Biochemist: The target is a glutathione transferase from fabids, possibly just one domain of it: MTDKNKVVLYGFWACPFVKSVELALKIKGIPFAYVEEDFLNKSPELLKFNPVYKKVPVLVHNERPICESAIILEYIEEVWNNNGPSLLPQDPFKRSQIRFWVDFVKNQLYDSLLLSMKTEGEAQEKAMEEVKERLKVVEEQGLKSLLAEGSPFVNGDELGYLDIGMLTILGRYKIYEEFFGMKIMEEEEIPIVFSWLNRLIEHPIAKELGAPPKEKILGLLHITRQRFLQSPVAA

The starting design is an 80-residue minibinder: SPPNRGYAWQSKVLKKMKQIKLSKKIFETFEKAYDPDSEDGKEYLLFLISIGESLIKLFKEIGDTENAKKYEDKVKKLKQ

Computed backbone of the complex, before any changes:
Amino acid sequence: MTDKNKVVLYGFWACPFVKSVELALKIKGIPFAYVEEDFLNKSPELLKFNPVYKKVPVLVHNERPICESAIILEYIEEVWNNNGPSLLPQDPFKRSQIRFWVDFVKNQLYDSLLLSMKTEGEAQEKAMEEVKERLKVVEEQGLKSLLAEGSPFVNGDELGYLDIGMLTILGRYKIYEEFFGMKIMEEEEIPIVFSWLNRLIEHPIAKELGAPPKEKILGLLHITRQRFLQSPVAA
Amino acid sequence: SPPNRGYAWQSKVLKKMKQIKLSKKIFETFEKAYDPDSEDGKEYLLFLISIGESLIKLFKEIGDTENAKKYEDKVKKLKQ
Repeated sequence: MTDKNKVVLYGFWACPFVKSVELALKIKGIPFAYVEEDFLNKSPELLKFNPVYKKVPVLVHNERPICESAIILEYIEEVWNNNGPSLLPQDPFKRSQIRFWVDFVKNQLYDSLLLSMKTEGEAQEKAMEEVKERLKVVEEQGLKSLLAEGSPFVNGDELGYLDIGMLTILGRYKIYEEFFGMKIMEEEEIPIVFSWLNRLIEHPIAKELGAPPKEKILGLLHITRQRFLQSPVAA
Repeated sequence: SPPNRGYAWQSKVLKKMKQIKLSKKIFETFEKAYDPDSEDGKEYLLFLISIGESLIKLFKEIGDTENAKKYEDKVKKLKQ
């Protein structure tokens, strides 16, 4: 008989999406084993558990793999809905609104940031302006209604799905600003998002998980950008 | 507008100089810590080569042939 609660997370030290899964597991109080993957040499286990994308995070629950951080977070909420605080509201309409903005953050905001990594010159500046415009959309159309007055997080007193999603995408914004030489978080333009994100960064569980050294993240960003710029049109 | 052409070129050069400054700082940090026999050796070597090649390109773009050659030599040695 396999252990019904055997949880193993395959990860990589630099990956913020792996950190998002670690956050969710710790918020829920779910014990797990962590397996560090080698950036250069992916293990046979990883390739077996995620043959399609061949990347981390992979959550292995009782020997069954769940891939993709967003899918993993939904899985955690469904399986352990009675463990610790809920990551989503109970009301179906409120759940749909949270999922809408998570989708926006992951598919619109993050895509603009990736485009900044893939482009140079005027195209890069335009992509970064799009990041800033999409942050204004989050401020004006989402967060003003979703962030209750007096609540530190969108989920209330605890981190939830949208809080984790934003922290995943932009928790390292100061490093990204240094890397690009461009401002992302303009407090006067997006004061609610600015304050919210900095509270997310300072959350005790997020701080407990720690952050990799800034120079290692910058080095990895450099390699990643060089690879993007070397593969322009093949997409 | 014609009056802003000089300012636009100066702004582009200043942006590249900031990129050079950051990339040099990162390169020097890894160069100082690099040990080919360490657990991190392969990873640091990849960082040094990647950042060094970016620096060569940036120095060539601003016409700094002396520093472009310096980093070409550094990268060549690292690849040996």

Where does it sit?

Structural biologist: Two binder helices lie against the target's helical stretch from Glu215 to Gln226. The first also reaches target Glu125, Glu178 and Phe179, and the second reaches target loop residues Leu40 and Glu120. All structures and effects here are computed predictions, judged at the interface rather than measured. Each trial is compared with the best design so far, the reference.

Biochemist: What does L22Q do?

Structural biologist: It is expected to hurt. Leu22, on the first helix, rests against target Glu178 and Phe179. The glutamine variant cannot be placed reliably, so lost nonpolar packing is only a plausible cause.

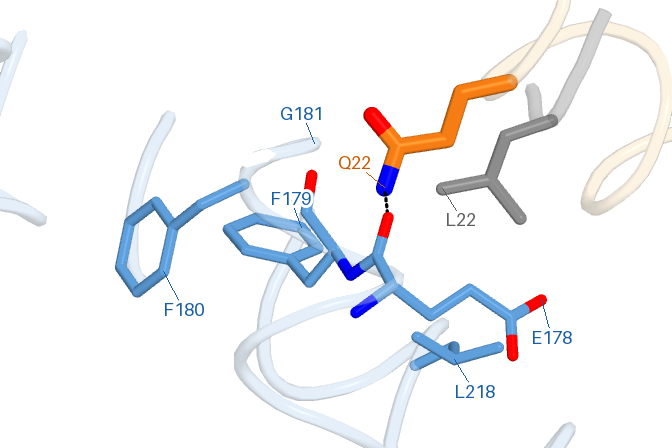
L22Q near target Glu178 and Phe179, with the old side chain gray, the new one orange and target residues blue. Only one of the repeated predictions is pictured each time, with dashes for its possible hydrogen bonds; the text goes by what most predictions agree on, which may be fewer bonds.

Biochemist: And F47R, on the second helix?

Structural biologist: Predicted affinity is far lower. Binder Phe47 lies over target Gly219 and Ile223, where glycine's lack of a side chain leaves room for a ring. Arginine yields no dependable pose, but its charge probably suits that surface poorly.

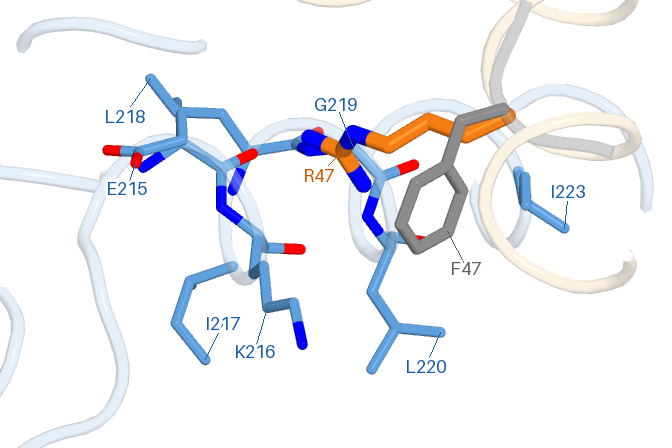
F47R laid onto the earlier design's pose, with target Gly219 and Ile223.

Biochemist: What about I26A, on the first helix?

Structural biologist: This is expected to be a weaker binder. Ile26 leans on target Leu218. Alanine may be too short to do so, though the variant's placement is uncertain.

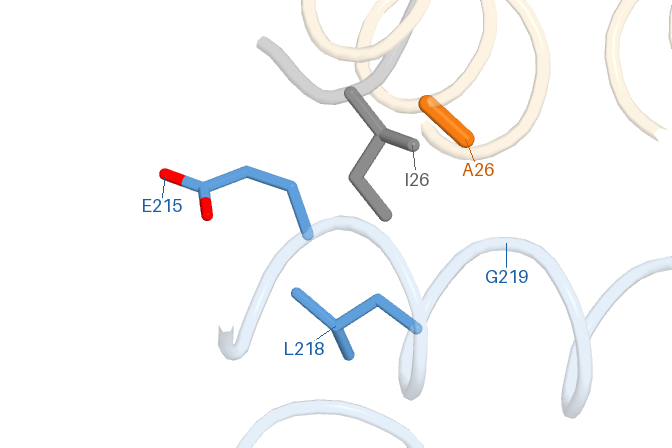
I26A beside target Glu215, Leu218 and Gly219.

Biochemist: And I26Q?

Structural biologist: It is also predicted to impair binding, again without a trustworthy pose. Glutamine has length but a polar tip, which suggests that target Leu218 favors a hydrocarbon partner.

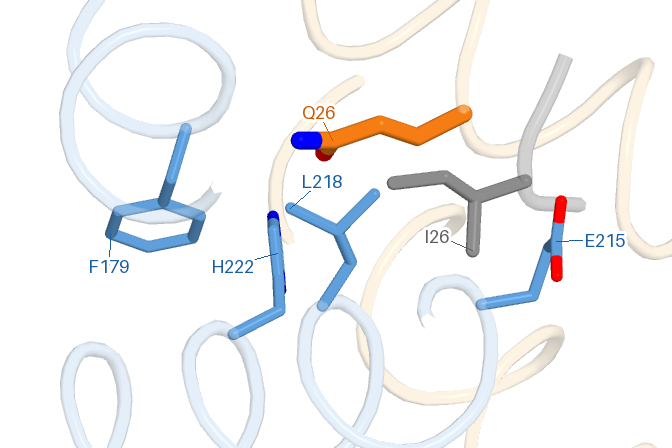
I26Q with target Glu215, Leu218 and His222.

Biochemist: How does S50A fare, on the second helix?

Structural biologist: The modelled interaction gets much stronger, and this becomes the reference. Ser50 touches target Ile223 and hydrogen-bonds to Gln226; alanine gives up that bond and nestles against target His222 and Ile223. Burying a methyl group may cost less than stripping water from a hydroxyl.

Other contacts rearrange too. Binder Leu22 trades target Phe179 for Leu218, binder Ser54 replaces Ser23 in bonding to target His222, and binder Lys15 loses its salt bridge to target Glu125.

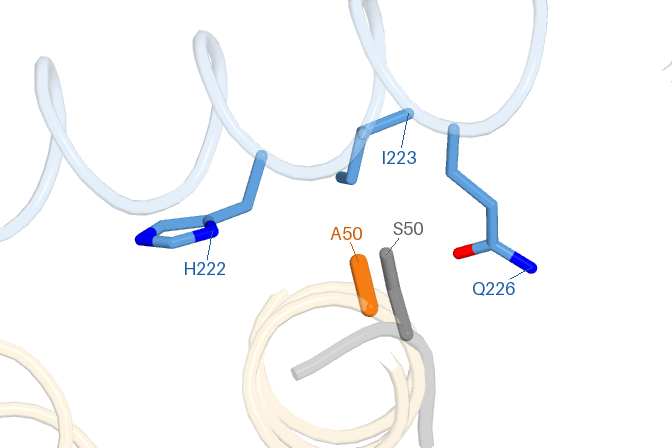
S50A with target His222, Ile223 and Gln226.

Biochemist: What happens with E43L, on the same helix?

Structural biologist: It is expected to help, and it joins S50A in the reference. Glu43 forms a salt bridge with target Lys216, whereas leucine meets target Phe39. Covering an aromatic ring may be worth more than a charge pair that competes with water. Binder Ser54 meanwhile loses its bond to target His222.

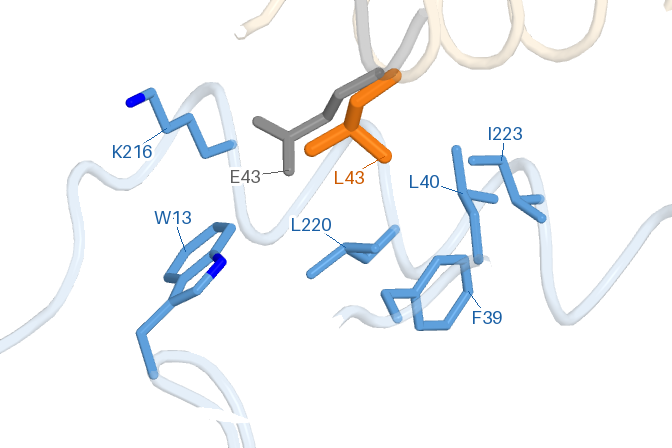
E43L among target Phe39, Leu40 and Lys216.

Biochemist: And F30D, on the first helix?

Structural biologist: That is expected to be a much weaker binder. Phe30 lies against target Glu215 and Lys216, presumably along their hydrocarbon stems. No reliable pose emerges for aspartate, but it removes the ring and could repel Glu215.

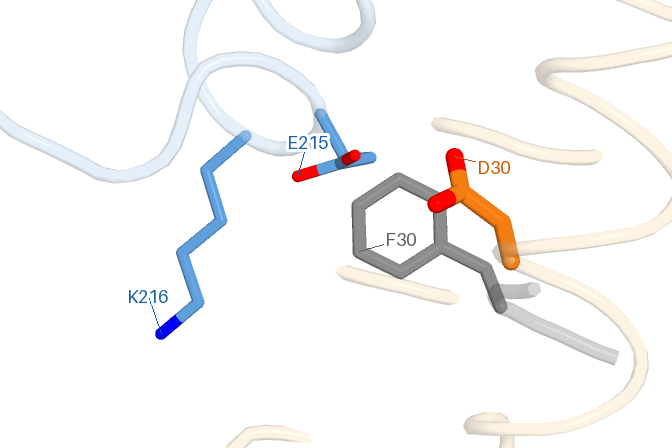
F30D next to target Glu215 and Lys216.

Biochemist: What does I26A do in the present reference?

Structural biologist: Here it is predicted to impair binding severely. The packing on target Leu218 disappears, and alanine only grazes target His222. New contacts from binder Lys15 to target Glu125 and binder Phe30 to target Gly219 apparently cannot make up for the missing bulk.

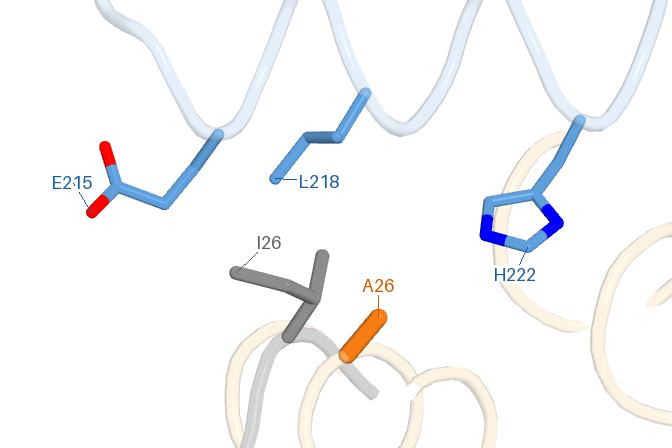
I26A with target Glu215, Leu218 and His222.

Biochemist: How about Y44Q, on the second helix?

Structural biologist: Predicted affinity is lower. Tyr44 presses against target Lys216, while glutamine finds no lasting partner. Binder Ser54 regains its bond to target His222, but a broad ring beside the lysine seems more valuable.

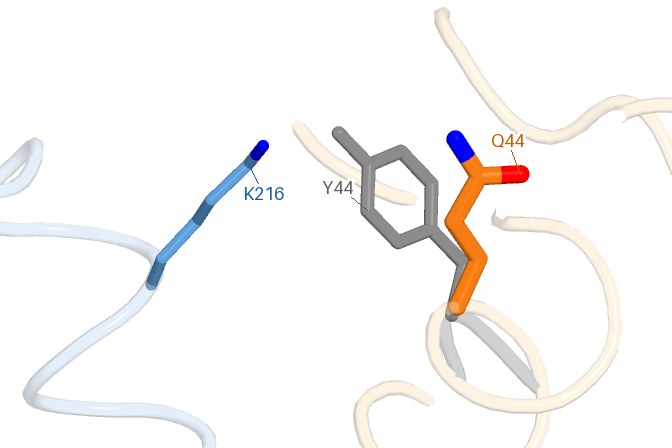
Y44Q beside target Lys216.

Biochemist: And K15R, on the first helix?

Structural biologist: It is predicted to improve binding and is carried forward into the reference. Both side chains lie against target loop residues Gly181 and Met182, but arginine adds a hydrogen bond to the backbone of target Phe180. The charge is unchanged, so the guanidinium group's reach and hydrogen-bond donors probably account for the gain.

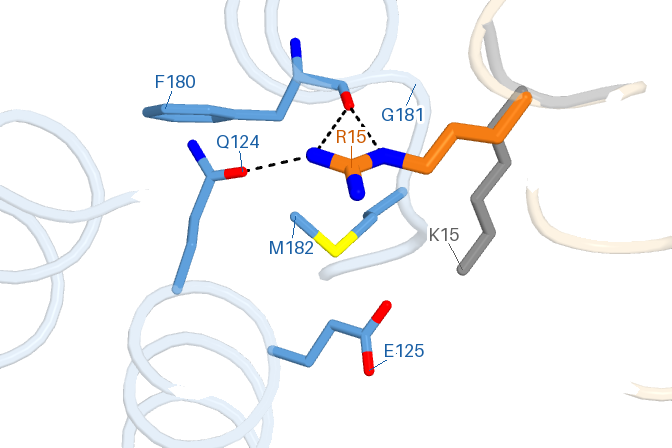
K15R near target Phe180, Gly181 and Met182.

Biochemist: What does S23D do, further along that helix?

Structural biologist: Predicted affinity is about the same, so the reference stands. Ser23 only brushes target His222, and aspartate hydrogen-bonds to it. The cost of partly dehydrating a carboxylate may cancel the benefit.

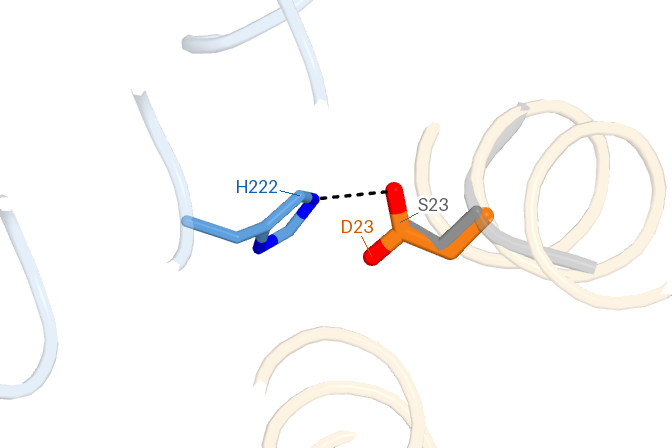
S23D beside target His222.

Biochemist: And I26L?

Structural biologist: The modelled interaction is essentially unchanged, and isoleucine stays. Either residue contacts target Glu215 and Leu218, although the mutation costs binder Leu22 its contact with Leu218. Taken with alanine and glutamine, this suggests that nonpolar bulk matters more here than exact shape.

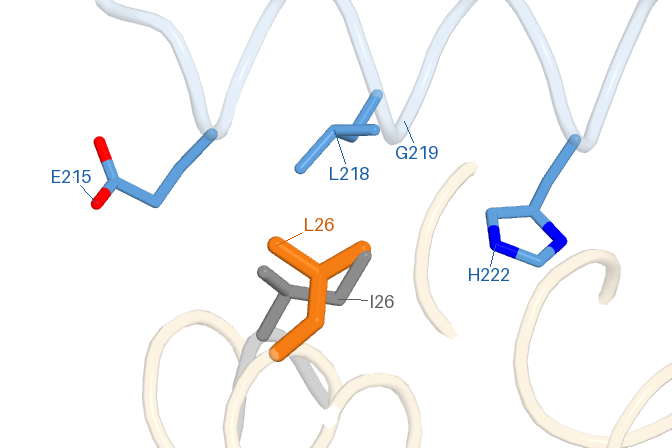
I26L with target Glu215 and Leu218.

Biochemist: What about S23I?

Structural biologist: It is expected to hurt. Isoleucine makes fuller contact with target His222, but binder Gln19 loses its bond to the target's Phe180 backbone, and binder Leu22 comes off target Leu218. The bulkier, branched side chain may unsettle its neighbors.

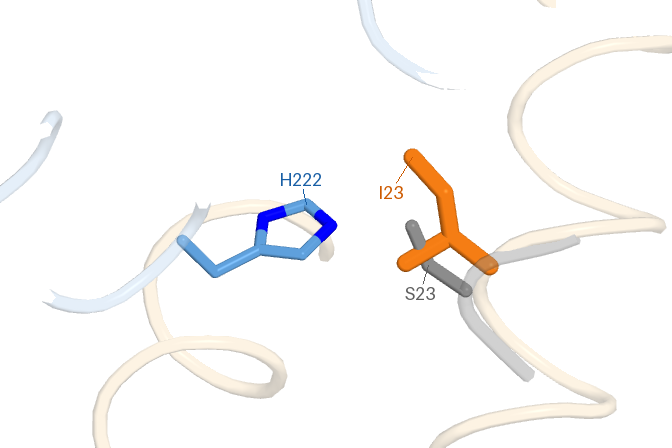
S23I next to target His222.

Biochemist: How does L46I fare, on the second helix?

Structural biologist: The modelled interaction gets weaker. Both isomers touch target Leu40 and Ile223, so the contacts do not explain the difference.

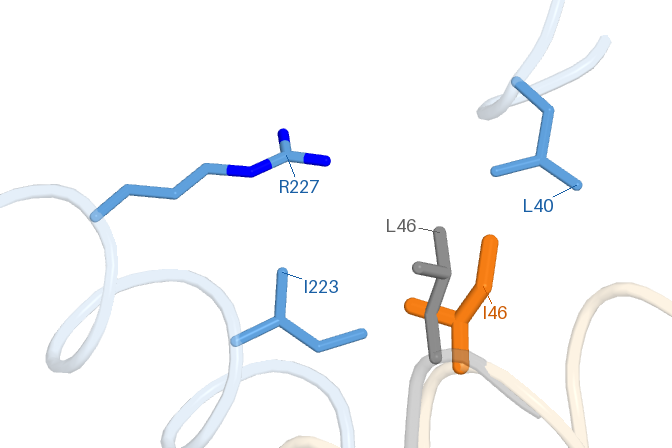
L46I with target Leu40, Ile223 and Arg227.

Biochemist: And F47K?

Structural biologist: Predicted affinity is much lower. In this reference, Phe47 fits among target Lys216, Gly219, Leu220 and Ile223. Lysine keeps all but Lys216, which binder Phe30 and Tyr44 also lose. Placing a positive charge near that target lysine may disrupt the whole aromatic group. Binder Phe30 picks up target Gly219, and binder Glu53 bonds to target Gln226, seemingly to little avail.

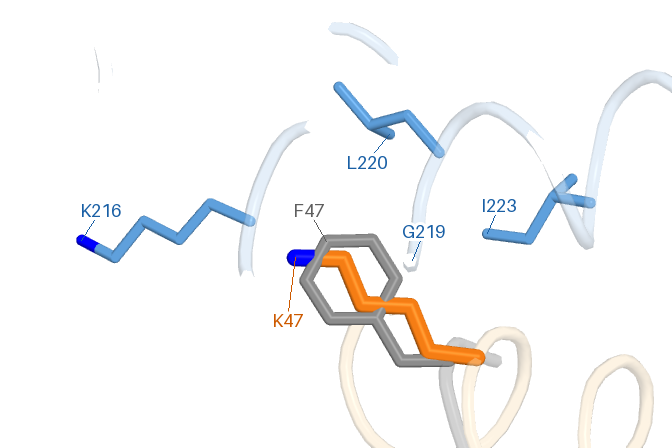
F47K among target Lys216, Gly219, Leu220 and Ile223.

Biochemist: What about an uncharged residue there, F47N?

Structural biologist: That too is expected to hurt badly. Asparagine retains only target Gly219, and the surrounding contacts change as they do with lysine. Charge alone therefore cannot explain this position; the common thread with arginine and lysine is probably the loss of a large nonpolar ring.

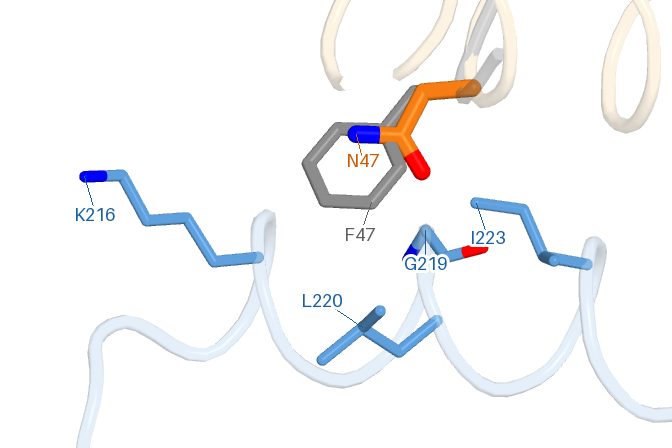
F47N with target Lys216, Gly219, Leu220 and Ile223.

Biochemist: What does A50D do?

Structural biologist: It is expected to give a far weaker binder. Aspartate still touches target Ile223 and turns alanine's packing on target His222 into a hydrogen bond, but the binder shifts. Its Arg15 leaves target Gly181 and Met182 for Gly121, and its Gln19 loses the bond to the target's Phe179 backbone. Binder Leu22 gains target Phe179, and binder Lys25 forms a salt bridge with target Glu178. Fitting a carboxylate into this spot seems to displace better contacts.

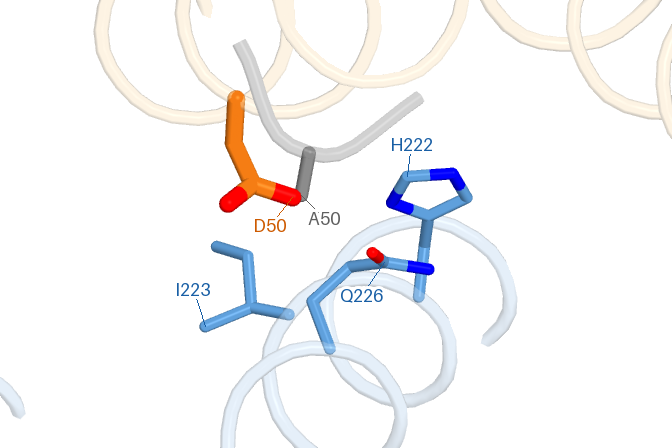
A50D near target His222, Ile223 and Gln226.

Biochemist: And A50N?

Structural biologist: It is predicted to impair binding. Asparagine keeps alanine's contacts with target His222 and Ile223 and adds Gln226, so touching more is not enough. Serine, aspartate and asparagine all trail alanine, pointing to a preference for something small and nonpolar.

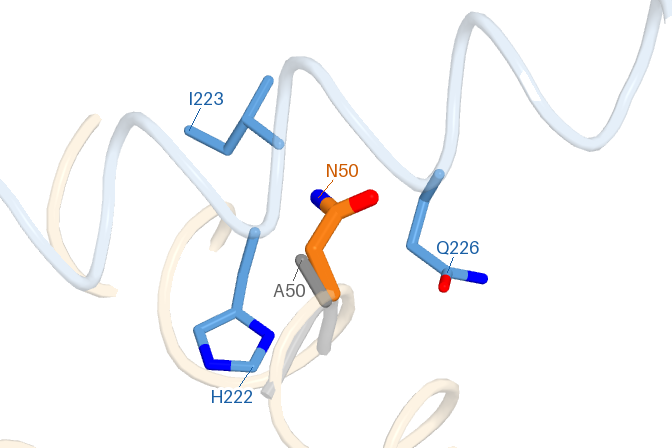
A50N beside target His222, Ile223 and Gln226.

Biochemist: Which design comes out best overall?

Structural biologist: The one carrying K15R+E43L+S50A, whose predicted affinity is far higher than the starting design's: SPPNRGYAWQSKVLRKMKQIKLSKKIFETFEKAYDPDSEDGKLYLLFLIAIGESLIKLFKEIGDTENAKKYEDKVKKLKQ

Its interface is modelled with confidence.

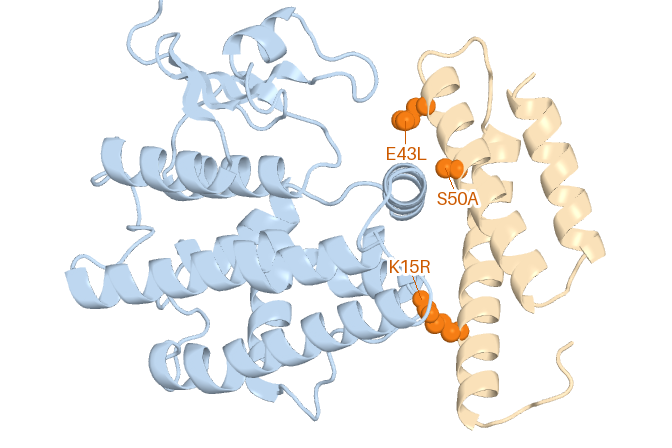
The whole final complex, with the target pale blue, the binder pale orange and the side chains of K15R+E43L+S50A as orange spheres.

Biochemist: So what does this target want from a binder?

Structural biologist: The predictions favor a nonpolar face along target residues Glu215 to Ile223. On the binder, that means aromatic rings at Phe47, Phe30 and Tyr44, isoleucine or leucine at 26, leucines at 22 and 46, and a small alanine at 50. Leucine is also favored over glutamate at 43, although its contact with target Phe39 is not evident in the final model.

Polar contacts surround that face. Binder Arg15 and Gln19 bond to the target backbone around Phe180. Binder Lys12 and Lys57 pair with target Glu125 and Glu120 respectively, though no trial tests those lysines.

The predictions disfavor charged or polar replacements in the nonpolar face, especially at binder positions 30, 47 and 50, along with alanine at 26 and isoleucine at 23 or 46. An added hydrogen bond looks most useful when the packing around it stays intact.